Researcher: The target is an acylphosphatase from Bacteroidota: MPTIHLVIKGKVQGVFFRATAKDVAKALDLKGWVKNTPEGDVEVLATGDEDAIRQFIEWSKRGPDKALVSSVAVTSLNEKPFNDFRIIRG

The starting nanobody is: QVQLVESGGGVVQPGRSLRLSCAASGFISEVLSMGWYRQAPGKQRELVARIRLSSGRTNYADSVKGRFTISRDNSKNTMYLQMNSLKPEDTAVYYCAAFTLLPGGYIAAHWGQGTQVTVSS

Structure prediction before any mutation:
């Protein structure tokens, strides 16, 4: 199954982005993680089928309504398996 | 007002089958997926099966693969769980769930009241 890496820039920290991303990922059967970066971005690593990944990317372009997303950078990676989808803190 | 109503639970002997139904109504937002969860006494609620509405792709817990089948009747807004080869460890309350994408980009989880399935000799 494909794995993607996302870097989401904008006003994306402190707006429930990570919590909402986890909810969306679980509803789409995606595995991986989401975290805040020191640069003020949100970073995601997600493994799942092409349809789920496409829907997640489309959601991430807007995020929750308090977020102001300026860009989403997507990189395809070699498959990395995960057992769940987690928020990484720190 | 979203409503999910489960039916079809009961008491059966090991090796038998049951079919659970979940009648859904009241959705005003996009439904991303629906699923069946279960909770045995003294345990946490766990995923049994999920279906994504856009693609029809399904996901099952390892413990039920090959025995349980989730399906949906597009015309009746009803989801089913066919449970074959039932085992005593399948004894639990089974919940229907739906996950909707709200205006504003948040996920809302909707739960039914649950239906008891008991597998005993």
């Amino acid at each position: 199954m494909p794995t993607i890496h996302l870097v989401i820039k904008g006003k994306v920290q402190g707006v429930f982005f990570r919590a909402t991303a986890k909810d969306v990922a679980k509803a789409l059967d995606l595995k991986g993680w989401v975290k805040n970066t020191p640069e003020g971005d949100v970073e995601v690593l997600a493994t799942g089928d092409e349809d789920a990944i496409r829907q997640f990317i489309e959601w991430s372009k807007r995020g929750p309504d308090k977020a102001l997303v300026s860009s989403v950078a997507v990189t395809s990676l070699n498959e990395k398996p995960f057992n769940d989808f987690r928020i990484i803190r720190g | 007002q979203v409503q999910l109503v489960e039916s079809g639970g009961g008491v059966v002997q090991p090796g038998r089958s049951l079919r659970l139904s979940c009648a859904a109504s009241g959705f005003i937002s996009e439904v991303l997926s629906m699923g069946w969860y279960r909770q045995a006494p003294g345990k946490q609620r766990e995923l049994v099966a999920r279906i994504r509405l856009s693609s029809g792709r399904t996901n099952y817990a390892d413990s039920v693969k090959g025995r349980f089948t989730i399906s949906r009747d597009n015309s009746k807004n009803t989801m089913y769980l066919q449970m074959n080869s039932l085992k005593p460890e399948d004894t639990a309350v089974y919940y229907c769930a739906a996950f909707t994408l709200l205006p504003g980009g948040y996920i809302a989880a909707h739960w039914g009241q649950g239906t008891q399935v008991t597998v005993s000799s």

Modeller: Everything said here about structures and binding comes from computed predictions rather than measurements.

Researcher: The first round is L101Q in the binder's CDR3, numbering sequentially along each chain. The leucine only grazes target W59. What is the verdict?

Modeller: Predicted to be detrimental. The variant has no reliable placement on the target. A polar amide may be a poor substitute for a hydrophobic side chain beside the tryptophan.

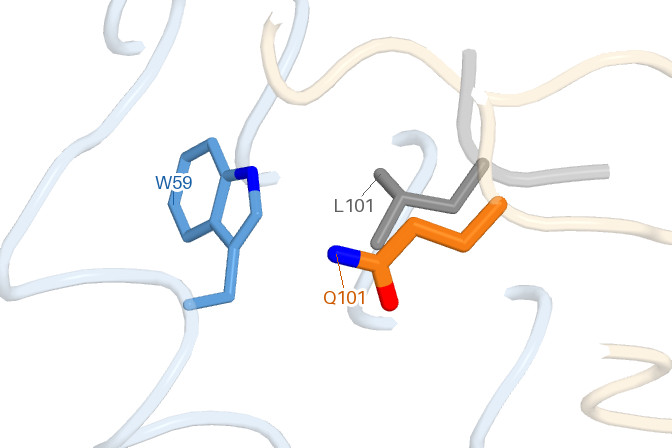
L101Q near target W59, with the old side chain in gray, the new one in orange and the target's residues in blue. Throughout, dashed lines are the polar contacts of just the one model drawn; some don't hold up in repeat predictions, and the text doesn't count them.

Researcher: Suppose that same leucine beside target W59 becomes an aromatic residue, L101F. Which way would binding move?

Modeller: Downward, most likely, and again the modelled pose is uncertain. Hydrophobicity alone seems insufficient, so the position may also depend on leucine's size and shape.

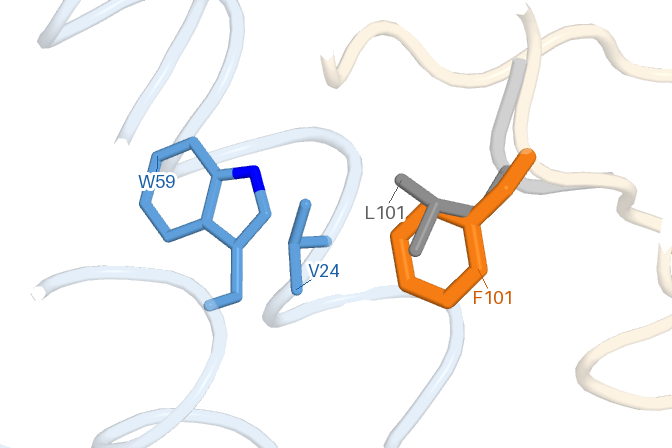
L101F with target V24 and W59.

Researcher: In the binder's CDR2, S54 hydrogen-bonds to target D51 and Q55. Does S54R bind more tightly than the starting design?

Modeller: Yes, it is predicted to bind far more tightly, and it becomes the baseline. The arginine gives up those hydrogen bonds, lies against Q55 and forms a salt bridge with target E58. Its length probably lets a positive charge reach an acidic group that serine cannot.

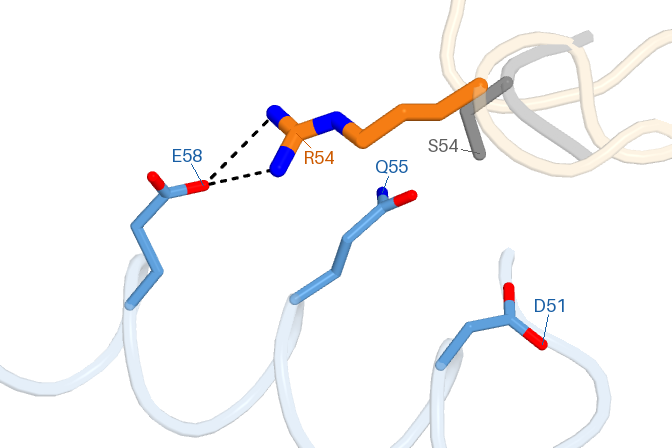
S54R with target D51, Q55 and E58.

Researcher: Binder R50, also in CDR2, hydrogen-bonds to the backbone of target K26 and rests against target D29, forming a salt bridge. Where does R50W stand relative to the baseline?

Modeller: Far behind in the predictions. Tryptophan touches target A27, L28 and D29 but makes neither polar link. Binder R52 also loses its salt bridges to target D29 and D49, and binder R54 comes off target Q55. The bulky ring appears to unsettle the surrounding CDR2 contacts.

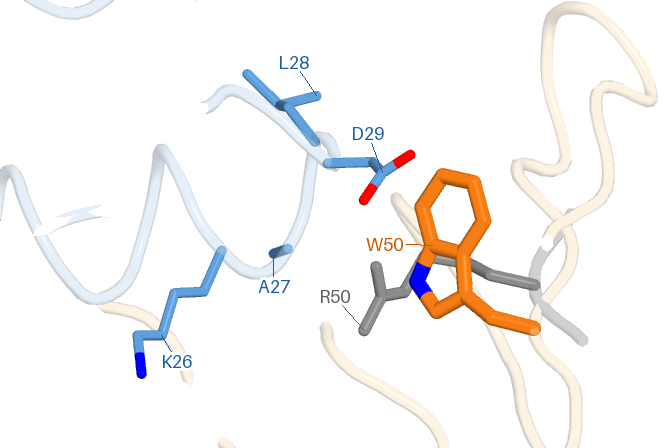
R50W with target K26, A27, L28 and D29.

Researcher: Back at binder L101 and its light contact with target W59, what is the impact of L101I?

Modeller: Predicted binding strength decreases. Isoleucine brushes W59 much as leucine does, so the contacts don't explain the drop. Branching closer to the backbone might suit this loop less well.

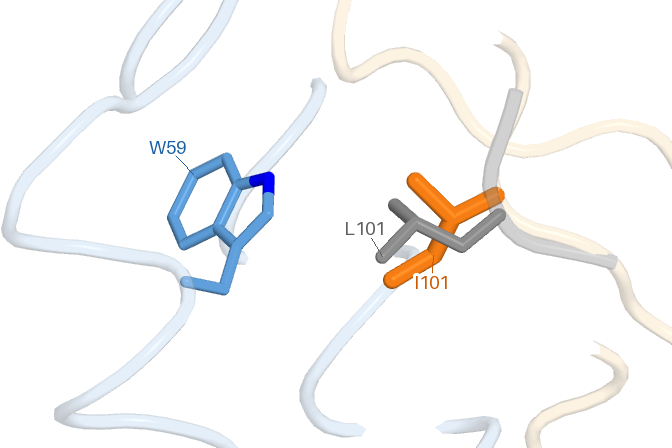
L101I with target W59.

Researcher: Binder I28, in CDR1, has no persistent contact with the target. Might I28T be expected to bind more poorly?

Modeller: No, it is expected to bind better, and it joins the baseline. Threonine makes no lasting contact either, so the interface offers no direct explanation. A smaller, more polar residue could favor a useful loop shape, but that is conjecture.

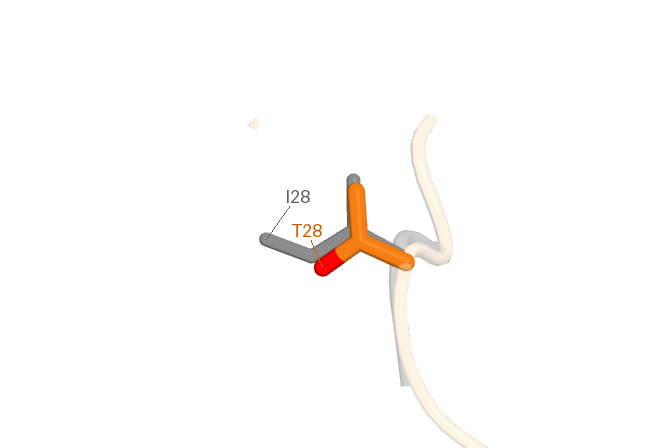
I28T, with no target residue close enough to be drawn.

Researcher: In the binder's CDR3, F99 sits against target A27. Your verdict on F99W?

Modeller: Detrimental, by prediction. Tryptophan still meets A27 and gains no other partner. The larger ring system may be harder to accommodate where phenylalanine already covers the small alanine.

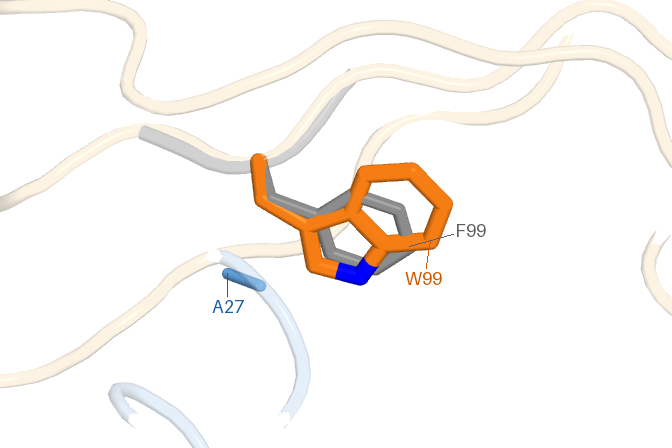
F99W with target A27.

Researcher: Binder G105, in CDR3, hydrogen-bonds through its backbone to target W59. If the baseline acquires G105P, where does binding go?

Modeller: Sharply downward, the predictions suggest, with no dependable pose. Proline lacks a backbone amide hydrogen and restricts the backbone's angles, either of which could disrupt a close approach that glycine allows.

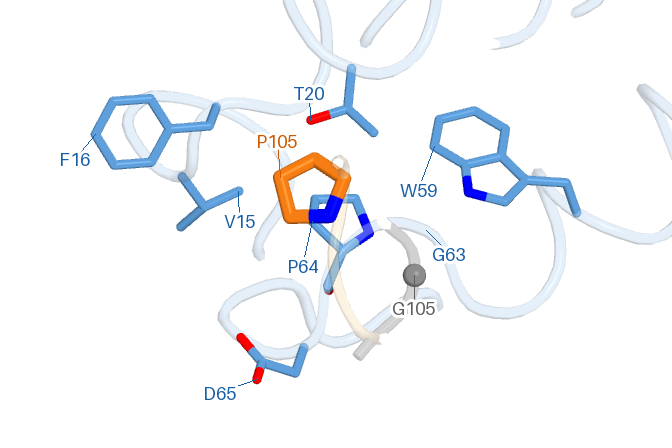
G105P laid onto the earlier design's pose, with target V15, F16, T20, W59, G63, P64 and D65.

Researcher: G105I replaces the same glycine, with its bond to target W59, but retains an amide hydrogen. Does it bind more tightly than the baseline?

Modeller: No, predicted binding is far weaker, and the placement is again unresolved. Proline's missing hydrogen therefore seems not to be the whole story. The position probably needs glycine's flexibility or its lack of a side chain.

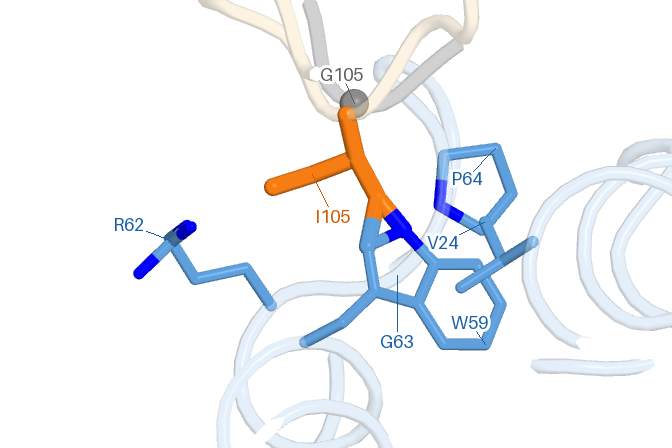
G105I with target V24, W59, R62, G63 and P64.

Researcher: The binder's N59, in CDR2, touches target D29 and hydrogen-bonds to it. Where does N59K stand?

Modeller: Ahead in predicted binding, so it is carried forward. Lysine stays against D29 without the hydrogen bond, and comes near the like charge of target K31. Attraction to this generally acidic patch may outweigh that repulsion, but no new salt bridge appears, and the contacts alone don't account for the gain.

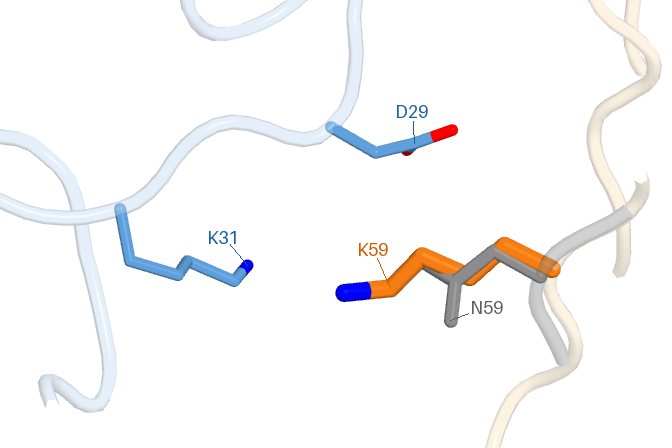
N59K with target D29 and K31.

Researcher: Binder S55, in CDR2, rests against target D51. How does S55G affect binding strength?

Modeller: Computed binding strength decreases. Glycine hardly reaches D51, and binder R50 loses its hydrogen bond to the backbone of target K26. Removing the side chain may both cost a contact and loosen the loop.

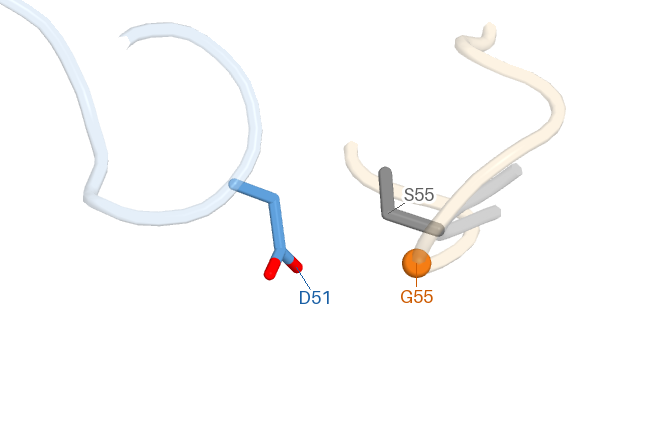
S55G with target D51.

Researcher: Binder R52, in CDR2, lies against target L28 and forms salt bridges with target D29 and D49. Might R52L bind more poorly?

Modeller: No, binding is expected to be similar, and the baseline keeps arginine. Leucine preserves the L28 contact without either salt bridge. That suggests the nonpolar contact matters most here, with the charge pairs perhaps barely repaying the cost of shedding water.

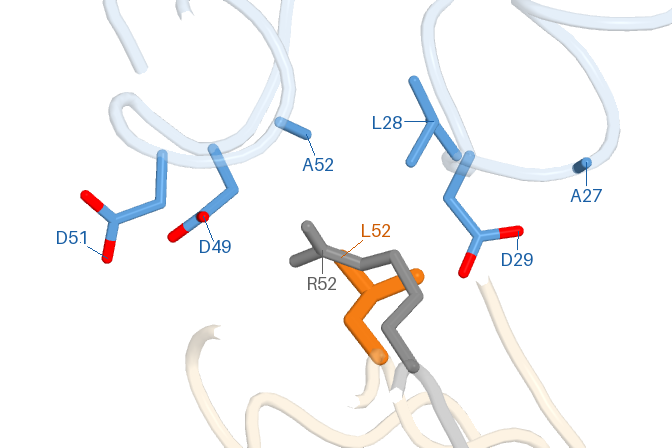
R52L with target A27, L28, D29, D49, D51 and A52.

Researcher: In the binder's CDR3, I107 contacts target D23 and V24. What is the verdict on I107V?

Modeller: Predicted to be beneficial, and it enters the baseline. Valine keeps both contacts, while binder E30 in CDR1 gains a hydrogen bond to target Q55. Trimming the side chain may let the nanobody settle more comfortably against the target's helices.

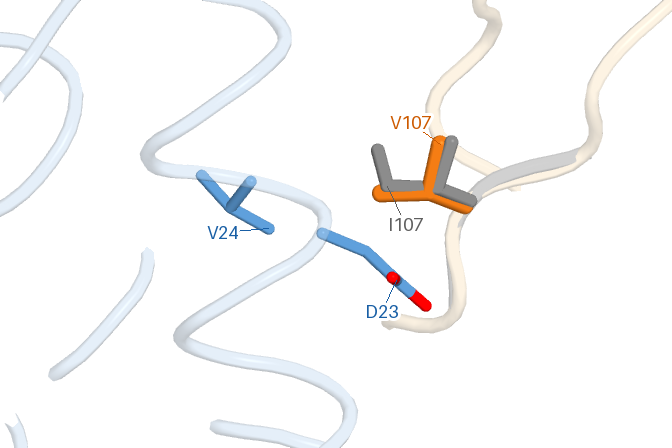
I107V with target D23 and V24.

Researcher: Binder S33, in CDR1, hydrogen-bonds to the backbone of target A27. Which direction would binding move with S33W?

Modeller: Most likely a long way down. No convincing pose emerges for the variant. Tryptophan removes the hydroxyl and probably cannot fit where serine comes so close to the target's backbone.

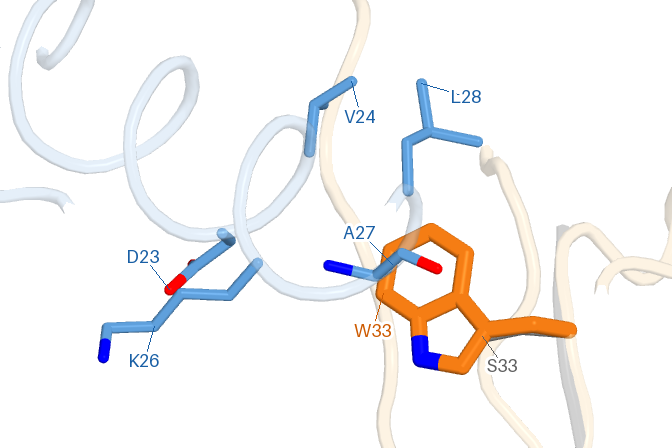
S33W laid onto the earlier design's pose, with target D23, V24, K26, A27 and L28.

Researcher: Binder R54 lies along target Q55 and pairs with target E58. Does the substitution R54Q give tighter binding than the baseline?

Modeller: No, modelled binding is weaker. Glutamine touches Q55 and hydrogen-bonds to it, but the E58 salt bridge goes, as does the bond from binder E30 to Q55. A neutral polar group apparently cannot replace arginine's reach and charge.

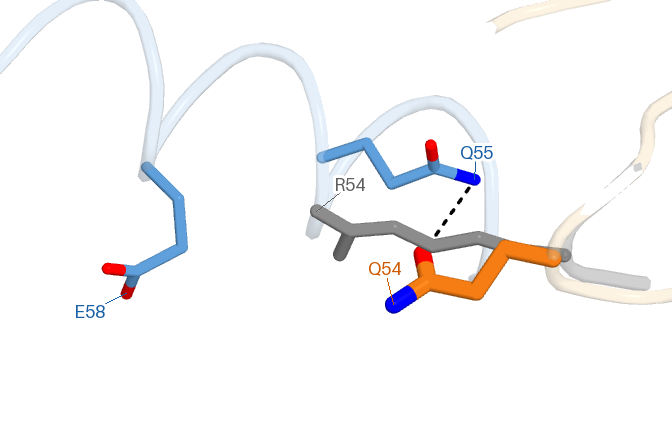
R54Q with target Q55 and E58.

Researcher: Returning to binder F99 and its contact with target A27, where does F99R stand against the baseline?

Modeller: Behind it, according to the prediction. Arginine also touches A27, so the contacts leave the difference unexplained. Alanine offers the charge no partner, and taken with the tryptophan round, this hints that phenylalanine's size and nonpolar character both matter.

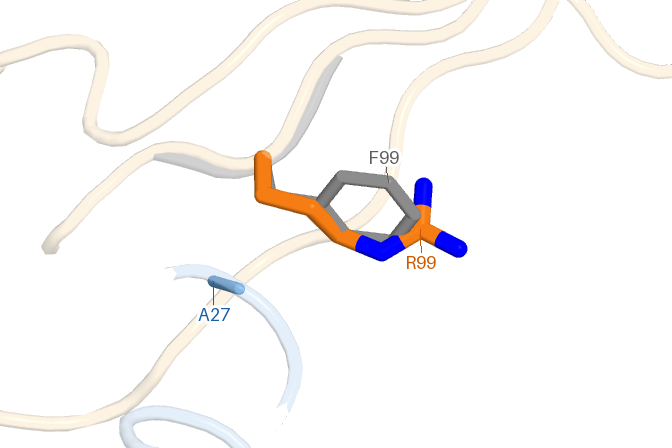
F99R with target A27.

Researcher: What is the impact of R54P, replacing the binder arginine that contacts target Q55 and E58?

Modeller: Predicted binding strength decreases greatly. Proline only skims Q55 and makes no salt bridge. Binder L32 gains a contact with target L28, but binder E30 loses its bond to Q55 and binder F99 leaves target A27. Beyond removing the charge, proline may bend CDR2 and shift the binder's seating.

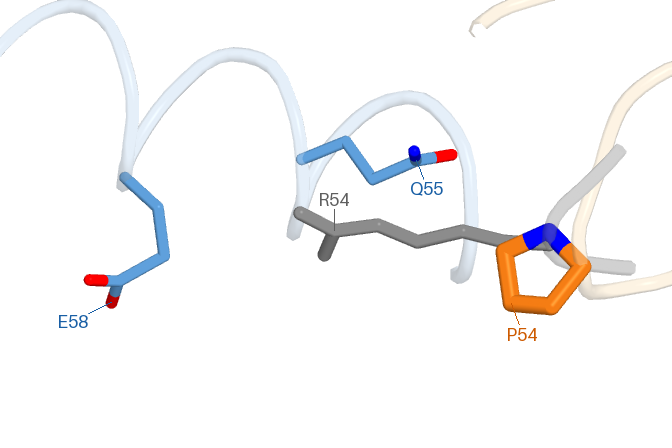
R54P with target Q55 and E58.

Researcher: Which design is best overall?

Modeller: The one carrying I28T, S54R, N59K and I107V. It is predicted to bind far better than the start, with a confidently modelled interface. Its sequence is: QVQLVESGGGVVQPGRSLRLSCAASGFTSEVLSMGWYRQAPGKQRELVARIRLRSGRTKYADSVKGRFTISRDNSKNTMYLQMNSLKPEDTAVYYCAAFTLLPGGYVAAHWGQGTQVTVSS

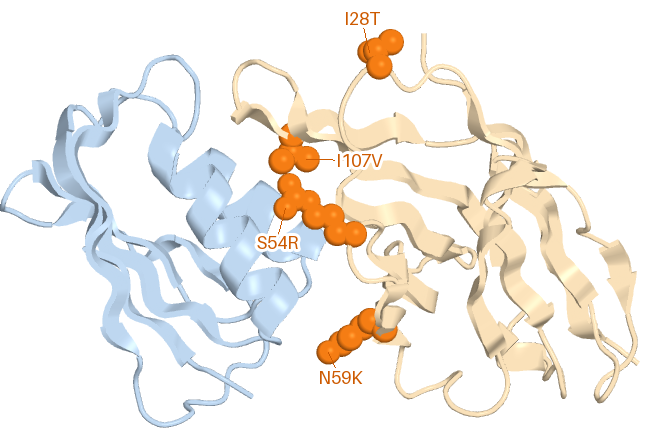
The whole final complex, with the target in pale blue, the binder in pale orange and the side chains that differ from the start as orange spheres.

Researcher: What does this target want from a binder?

Modeller: The predictions favor a positively charged CDR2 facing the target's acidic D29, D49, D51 and E58. Arginine at binder position 54 gives the largest gain, and arginine at 50 is much preferred to tryptophan. Lysine is favored over asparagine at 59, and serine over glycine at 55. Binder R57 forms salt bridges with target D49 and D51, though no substitution tests it. Not every charge pair seems necessary, since leucine does about as well as arginine at binder position 52.

Around target D23, V24, A27 and W59, they favor a close fit. On the binder, that means a small hydrogen-bonding serine at 33, phenylalanine at 99, leucine at 101, glycine at 105 and valine at 107. Binder G104 and Y106 add hydrogen bonds to target D65, also untested, and threonine is preferred at binder position 28 without any steady contact.

The changes to avoid in the binder, on these predictions, are tryptophan at 33, 50 or 99, arginine at 99, and even similar hydrophobic replacements at 101. Position 54 is best kept positively charged and free of proline, and 105 is best left as glycine.